Design review: an antibody Fv against a Longimonas polyhydroxyalkanoic acid system protein

The target is a polyhydroxyalkanoic acid system protein from Longimonas, and the sequence used may be a single domain of it. The site combines a largely nonpolar stretch of loop and helix with a glycine-rich loop, nearby acidic residues and the N-terminus. All structures and binding effects described here come from computation, not from measurement.

Target sequence: MSTINLSQSHSMGTSGARTAVEKVADQLKQKLGADYHWEDDTLKFDGGGASGTIDVQPEEVRVEIELGMLLSAMKGTVKKQAQGYLDQYLK

Starting Fv: VH: QVQLQQSGAELVRAGSSVKMSCKASGYTLKYASDNWVKQRPGQGLEWIGYINIEDGSPSYNEKFKGKTTLTVDRSSSTAYMQLRSLTSEDAAVYFCARIEIPDVWRVRLQKTSWGQGTTLTVSS VL: DIQMTQTTSSLSASLGDRVTISCRASQDIRKFLNWYQQKPDGTVKLLIYYASSLQSGVPSRFSGSGSGTDYSLTISNLEHEDIATYFCQQTYSDKATFGGGTKLEIK

Backbone model:
């Protein structure tokens, strides 16, 4: 199973982090062709050779990404780039 | 673009090991993996696993995890598959296939090349 | 695991015909489906990736379609070189799986 797990602390509160996470999800939509929707404070995405969740908590965001065949072989590069988006939008 | 040449046919005794090769030539895209596929006589195709060409990281179909070792020698552009503890169930044609993408954000722009296959016969 | 089903194991057609080969997935694979051609001498090549994208160097008489769980490969204007077995493969999960194949013969 090719799974990426990331977490990022933040001081934005749940509402501020949800807004930031939607900006990350929009980047995933543009770049991977992913669709997304919210279930409570968890964003779920699927598409572009990957699927997963972004779970928003008051001081932390937790990301789980499951990779399809094409991206599994490049797991390290995908993880590095996903972390870059978290760094960009969460403070 | 990439051409894959696989090693020749093998006849090997049950219980022993075999190592076959897949040599790449020609231009390759930045991100590539070599995938290995099994085809038993008169049967369909079964995916064994892949290996990342850049860092040599392998991944296996769970069914083959104890049977197979994938490696790559970047200096010779050659990938290897070793099969251990051979049985009659391992007698098959084994293909390597290179899947390439220009970057991880354009996964739909793949290129795939197949080797000609290596036939493995297992004797008692 | 995601199971791929090609219900037709073999079919026979005439030169110039149009044939369609079907492939069904056990779950939604979001168009991550490839079609391969295996010639009688055993050689394999990619025809179609991402359900409908034609691989470079493949004749335009080949086309792919489908979404969700149902996919098809269409060959128009059959030629003698099209005698082969055709396999679908899902690449949606990291444990890629193949259909059982459809053998095409030309009368």

Numbering runs sequentially along each chain and follows no antibody scheme. Binder residues are labelled heavy or light.

In the starting model, heavy CDR-H3 lies against the target's Leu70, Leu71 and Met74, with heavy Trp105 reaching target Lys31, Leu32, Gln81 and Tyr85. Heavy CDR-H2 meets target Ser72 and Ala73. The light chain covers target Met69, the N-terminus and the stretch from Asp46 to Gly49. Each round edits the best design so far, called the reference, and is compared with it.

Round 1. Heavy S33R/N52D scores below the reference. Heavy Ser33, in CDR-H1, only grazes target Ala73 and Met74, while heavy Asn52, in CDR-H2, hydrogen-bonds to the backbone of target Ala73. The variant has no reliable pose, so its contacts cannot be read. Two new charges beside an uncharged patch may be hard to accommodate, but their effects cannot be separated.

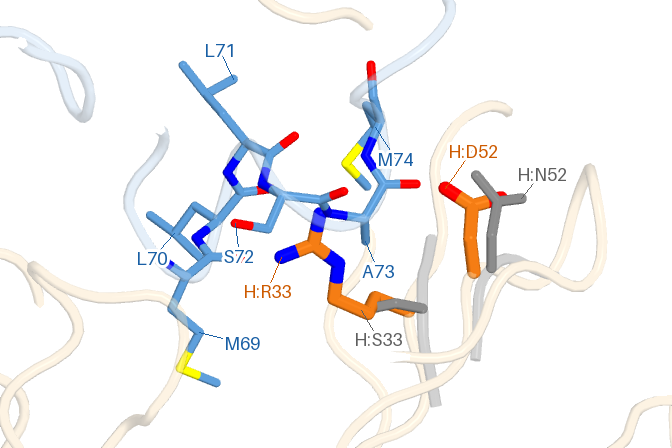
Heavy S33R/N52D laid onto the earlier design's pose near target Met69 to Met74, with old side chains in gray, new ones in orange and target residues in blue. These views use one predicted model apiece and draw its polar contacts as dashes; some don't hold up in repeat predictions, and the text doesn't count them.

Round 2. Heavy A32W is a poorer predicted binder. Heavy Ala32, in CDR-H1, makes marginal contact with target Met74, and with tryptophan the model settles on no dependable pose. This edit is made alone, so the loss belongs to it. The indole is plausibly too large for the space or disturbs the loop.

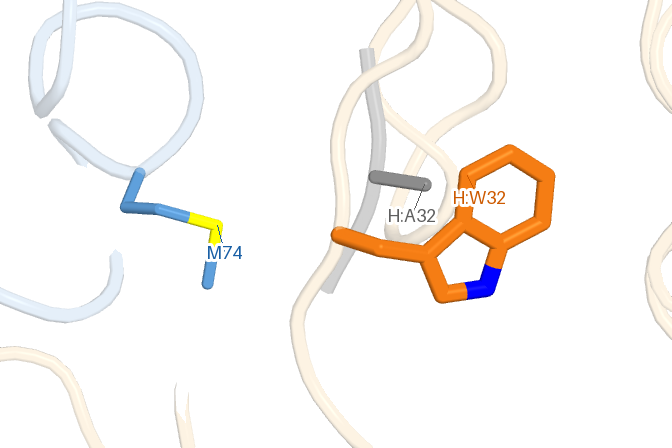
Heavy A32W beside target Met74.

Round 3. Heavy S33N with light Y92R scores about level with the reference, which stays in place. Heavy Asn33 improves on serine's glancing contact by packing against target Ala73 and hydrogen-bonding to the backbone of target Met69. In CDR-L3, light Arg92 replaces tyrosine's hydrogen bond to target Asp46 with a salt bridge. Both look chemically sensible, yet the added interactions bring no net gain.

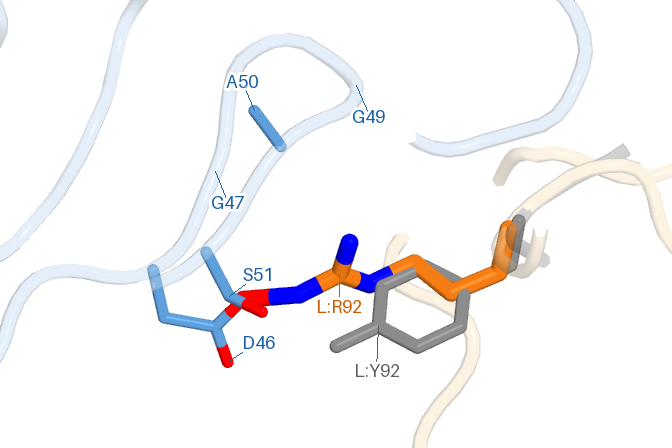
Light Y92R with target Asp46, Gly47, Gly49, Ala50 and Ser51.

Round 4. Heavy Y50I with light R30K leaves predicted binding essentially unchanged and is not kept. Heavy Ile50, in CDR-H2, retains tyrosine's contact with target Ala73 but loses its packing and hydrogen bond at target Ser72. In CDR-L1, light Lys30 gives up arginine's salt bridges to target Asp35 and Asp46 and only brushes the latter. Heavy Trp47, in the framework, gains contact with target Met69. That may compensate, or the lost polar contacts may be worth little.

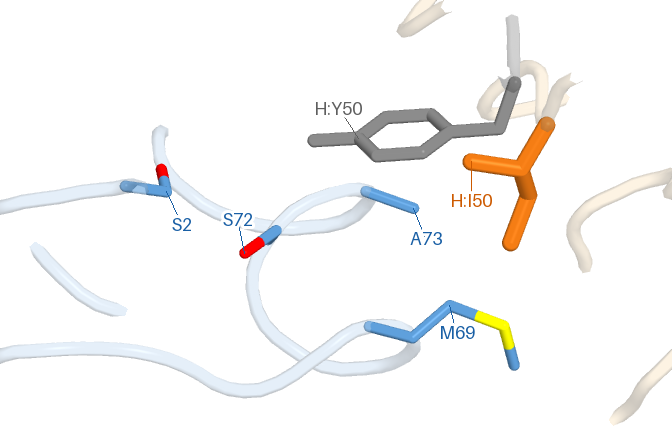
Heavy Y50I with target Ser2, Met69, Ser72 and Ala73.

Round 5. Heavy S57E with light T91V is predicted to bind more tightly and becomes the reference. Heavy position 57, in CDR-H2, has no stable target contact before or after. Light Thr91, in CDR-L3, packs against target Met69 and shares a backbone hydrogen bond with it. Valine loses that bond but packs against both Met69 and Leu70, and heavy Tyr50 also picks up Met69. Exchanging a hydroxyl for a methyl suits these nonpolar neighbours and is a likely source of the gain, though the glutamate may contribute indirectly.

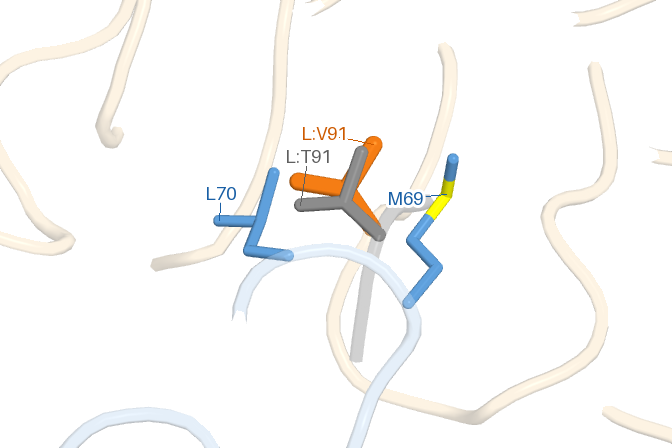
Light T91V with target Met69 and Leu70.

Round 6. Heavy S59K/D103S scores much the same as the reference and is set aside. Heavy position 59, in CDR-H2, skims target Met1 as either serine or lysine. Heavy position 103, in CDR-H3, likewise skims target Met74 as either aspartate or serine. Both sit at the margin, which may explain why the changes in charge have so little combined effect.

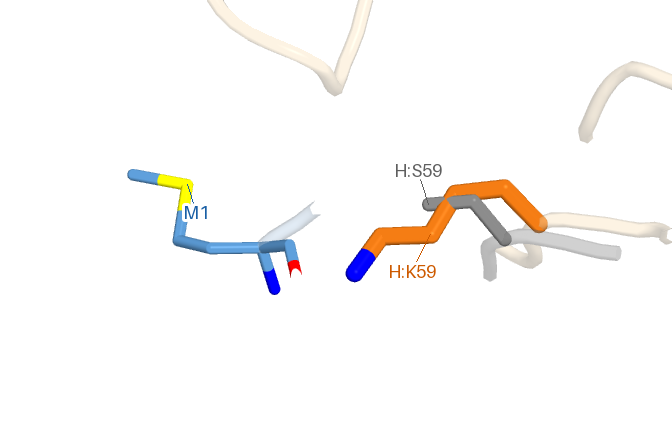
Heavy S59K beside target Met1.

Round 7. Heavy Y50H with light A96I is predicted to bind more weakly. In the reference, heavy Tyr50 packs against target Met69 and Ser72 and hydrogen-bonds to the serine, while light Ala96, in CDR-L3, also touches Met69. No trustworthy pose emerges for the variant. A smaller, more polar ring on one side of the methionine and a branched side chain on another could each spoil its fit.

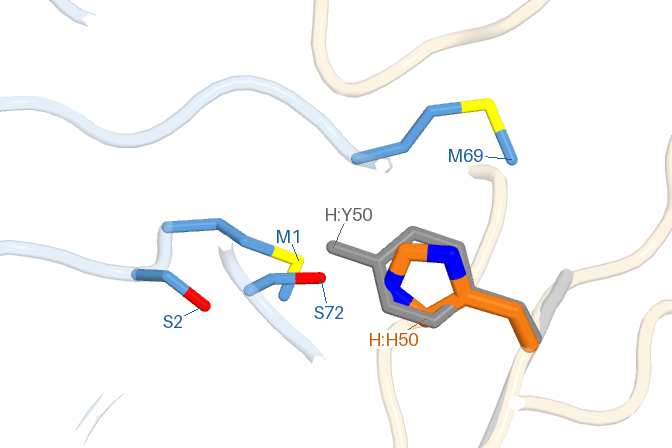
Heavy Y50H laid onto the earlier design's pose, with target Met1, Ser2, Met69 and Ser72.

Round 8. Heavy D103F/Q110V, both in CDR-H3, also scores below the reference. Heavy Phe103 finds no lasting contact, losing even aspartate's slight touch on target Met74. Heavy Val110 packs against target Leu70 as glutamine does. The pose moves: heavy Trp105 gains target Leu28 and Val78, and heavy Tyr50 gains Ala73 but loses Met69 and its hydrogen bond to Ser72. Heavy Tyr31 loses its hydrogen bond to target Thr77. The added hydrophobicity seems to rearrange the interface without improving it.

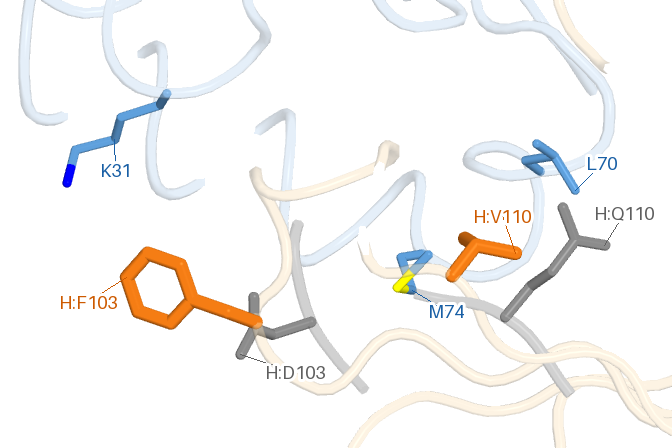
Heavy D103F/Q110V with target Lys31, Leu70 and Met74.

Round 9. Light D94W is a better predicted binder and is carried forward. This CDR-L3 position packs against target Met1 before and after, but an indole offers methionine a broad nonpolar face that a carboxylate cannot. Heavy Trp47 also gains contact with target Met69, and heavy Tyr50 gains a hydrogen bond to target Ser2. The improvement belongs to this single edit, whether it acts directly or by settling its neighbours.

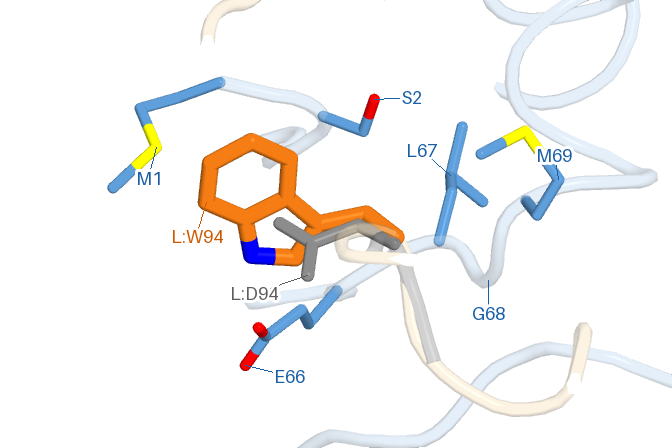
Light D94W with target Met1, Ser2 and Glu66 to Met69.

Round 10. Light S93Y makes no appreciable difference to predicted binding, so serine stays. Light Ser93, in CDR-L3, shares a backbone hydrogen bond with target Met69. Tyrosine loses it and only brushes target Gly68 and Met69, while light Arg30 gains a hydrogen bond to the backbone of target Asp46. The ring appears to find little to pack against, and the two bond changes may offset each other.

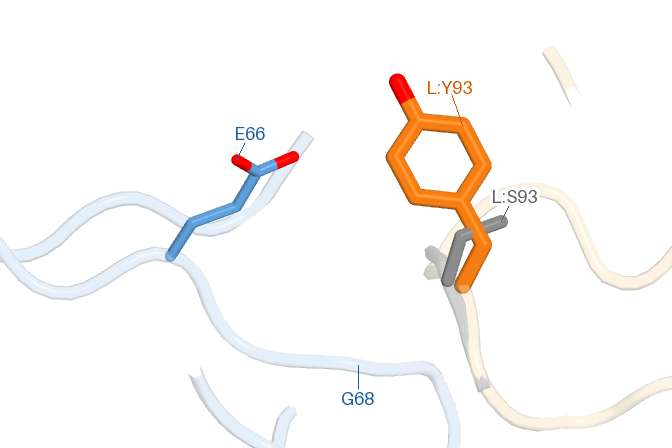
Light S93Y with target Glu66 and Gly68.

Round 11. Heavy V104L with light R30Y scores above the reference and replaces it. In CDR-H3, heavy Val104 packs against target Leu71, whereas the longer leucine reaches target Met74 and Gln81. Heavy Trp105 gains contact with Gln81 too. Light Tyr30 gives up arginine's salt bridge to target Asp35 and lies against target Asp46 and Gly47, where the lack of a glycine side chain lets a flat ring approach the backbone. Either packing change could account for the gain.

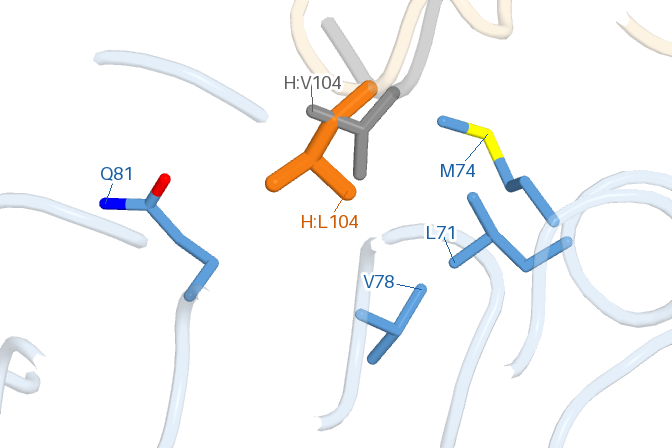
Heavy V104L with target Leu71, Met74, Val78 and Gln81.

Round 12. Heavy Y50W/L104H is predicted to bind more weakly. Heavy Trp50 still packs against target Ser72, but loses tyrosine's contact with Met69 and its hydrogen bonds to Ser2 and Ser72. Heavy His104 touches target Met74 and Gln81 just as leucine does, though a polar ring may suit the methionine less well. The visible losses are at heavy position 50, but neither edit is isolated.

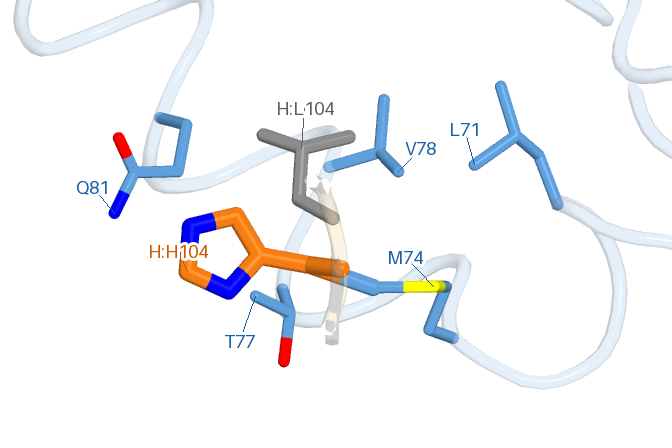
Heavy L104H with target Leu71, Met74, Thr77, Val78 and Gln81.

Round 13. Light F32H/A96F is a far poorer predicted binder. Light Phe32, in CDR-L1, packs against target Gly48, Gly49 and Leu70, while histidine makes only faint contact in that area. Light Phe96 still touches target Met69, but light Val91 no longer does, which suggests crowding. New contacts from heavy Tyr31 to target Thr77 and from light Tyr92 to target Gly47 do not make up the deficit. Both enlargements of light Ala96 have now come in poorer designs, though each had a partner edit.

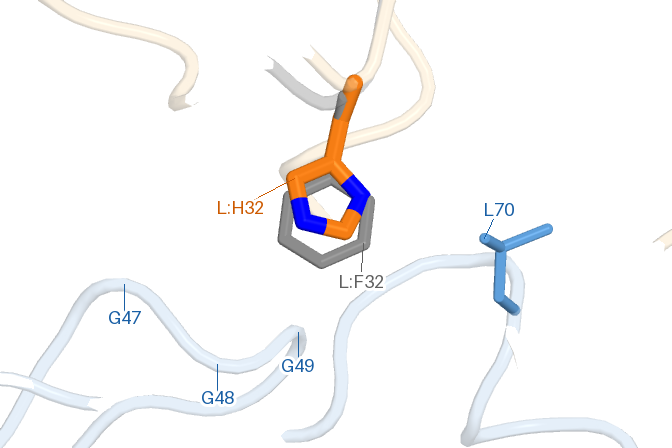
Light F32H with target Gly47, Gly48, Gly49 and Leu70.

Round 14. Heavy D103H with light S93N scores below the reference. Heavy His103 remains at the fringe of target Met74. Light Asn93 loses the backbone hydrogen bond to target Met69 and packs against target Asp46 instead. The binder shifts, bringing heavy Ser33 onto target Ser72 and Ala73. Heavy Tyr50 loses Met69 and its hydrogen bond to Ser72, and heavy Asn52 loses Ala73. Since round 10 tolerates losing the same backbone bond, the wider displacement is the more plausible cause.

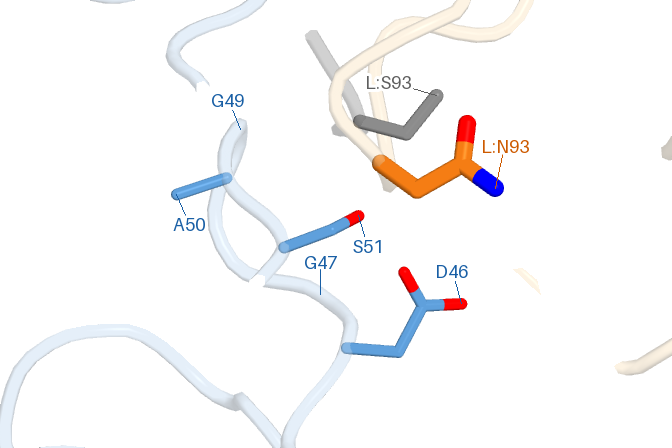
Light S93N, with the old binder laid onto the new pose, near target Asp46, Gly47, Gly49, Ala50 and Ser51.

Round 15. Heavy Y50F with light Y30S is a poorer predicted binder. Heavy Phe50 keeps the packing against target Met69 and Ser72 but, lacking the hydroxyl, cannot hydrogen-bond to Ser2 or Ser72. Light Ser30 falls short of target Asp46 and Gly47, and light Tyr92 loses its packing against Asp46 too. Either loss could matter, although the level result with heavy Ile50 in round 4 shows that the hydroxyl is not always essential.

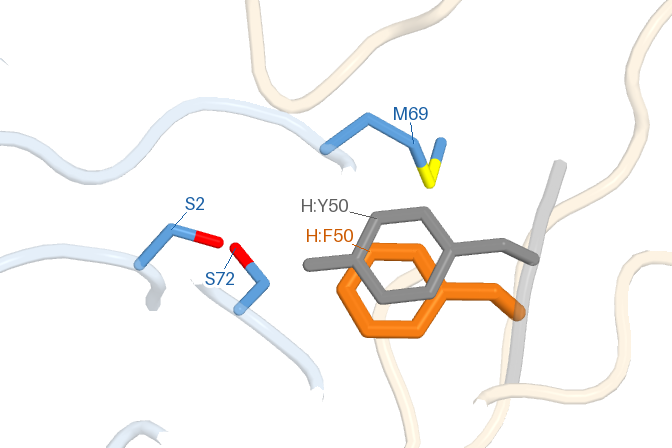
Heavy Y50F with target Ser2, Met69 and Ser72.

Round 16. Heavy D103S with light Y92K is predicted to bind more tightly and becomes the reference. Heavy Ser103 stays at the edge of target Met74, while the adjacent heavy Leu104 gains target Leu71. Light Lys92 trades tyrosine's hydrogen bond and packing at target Asp46 for a salt bridge. Charge pairing is an attractive explanation, but light Arg92 forms that bridge in round 3 without a net gain, and heavy D103S is part of the level result in round 6. The benefit may depend on lysine itself, on the combination or on earlier edits.

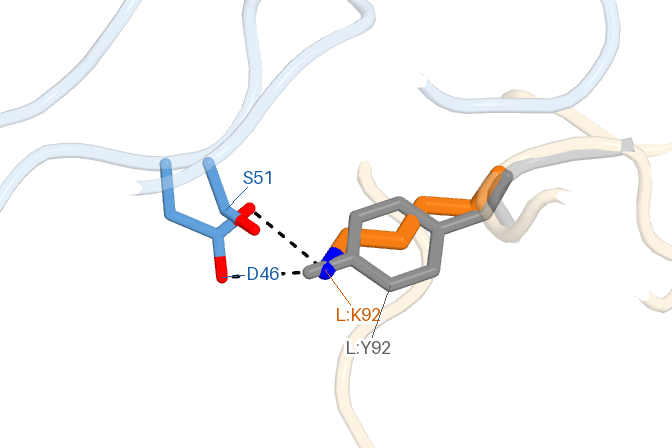
Light Y92K with target Asp46 and Ser51.

The round 16 design is the best overall. It carries heavy S57E/D103S/V104L and light R30Y/T91V/Y92K/D94W, scores far above the starting Fv and has a confidently predicted interface.

Final Fv: VH: QVQLQQSGAELVRAGSSVKMSCKASGYTLKYASDNWVKQRPGQGLEWIGYINIEDGEPSYNEKFKGKTTLTVDRSSSTAYMQLRSLTSEDAAVYFCARIEIPSLWRVRLQKTSWGQGTTLTVSS VL: DIQMTQTTSSLSASLGDRVTISCRASQDIYKFLNWYQQKPDGTVKLLIYYASSLQSGVPSRFSGSGSGTDYSLTISNLEHEDIATYFCQQVKSWKATFGGGTKLEIK

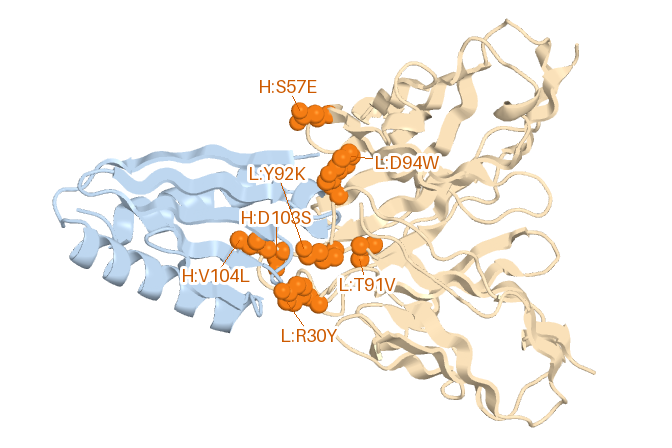
The whole final complex, with the target in pale blue, the binder in pale orange and side chains that differ from the start as orange spheres.

The predictions favor a close, mostly nonpolar fit around the target's Met69 and Leu70. Heavy Asn35, Trp47, Tyr50 and Ile99 and light Val91 and Ala96 surround the methionine, and light Ser93 bonds to its backbone. Heavy Ile101, Leu104 and Val107 supply aliphatic packing across target Leu70, Leu71 and Met74, while heavy Trp105 covers target Leu28, Lys31, Leu32 and Gln81. Most of these positions are never varied, so their importance is inferred from the model.

Around that core, the predictions favor aromatic rings at light 30 and 32 against the target's glycine-rich loop, and tryptophan at light 94 against target Met1, the only gain traced to a single edit. Lysine at light 92 pairs with target Asp46. Tyrosine at heavy 50 combines packing with hydrogen bonding, and no replacement tried comes in a better design.

The predictions argue against tryptophan at heavy 32. With less certainty, because the edits are paired, they also disfavor larger side chains at light 96, rings at heavy 103, heavy Arg33 together with Asp52, and histidine in place of the packing residues at heavy 50, heavy 104 or light 32. An extra hydrogen bond or salt bridge does not reliably improve predicted binding, so the safer choice is a side chain that adds packing while preserving the fit around target Met69.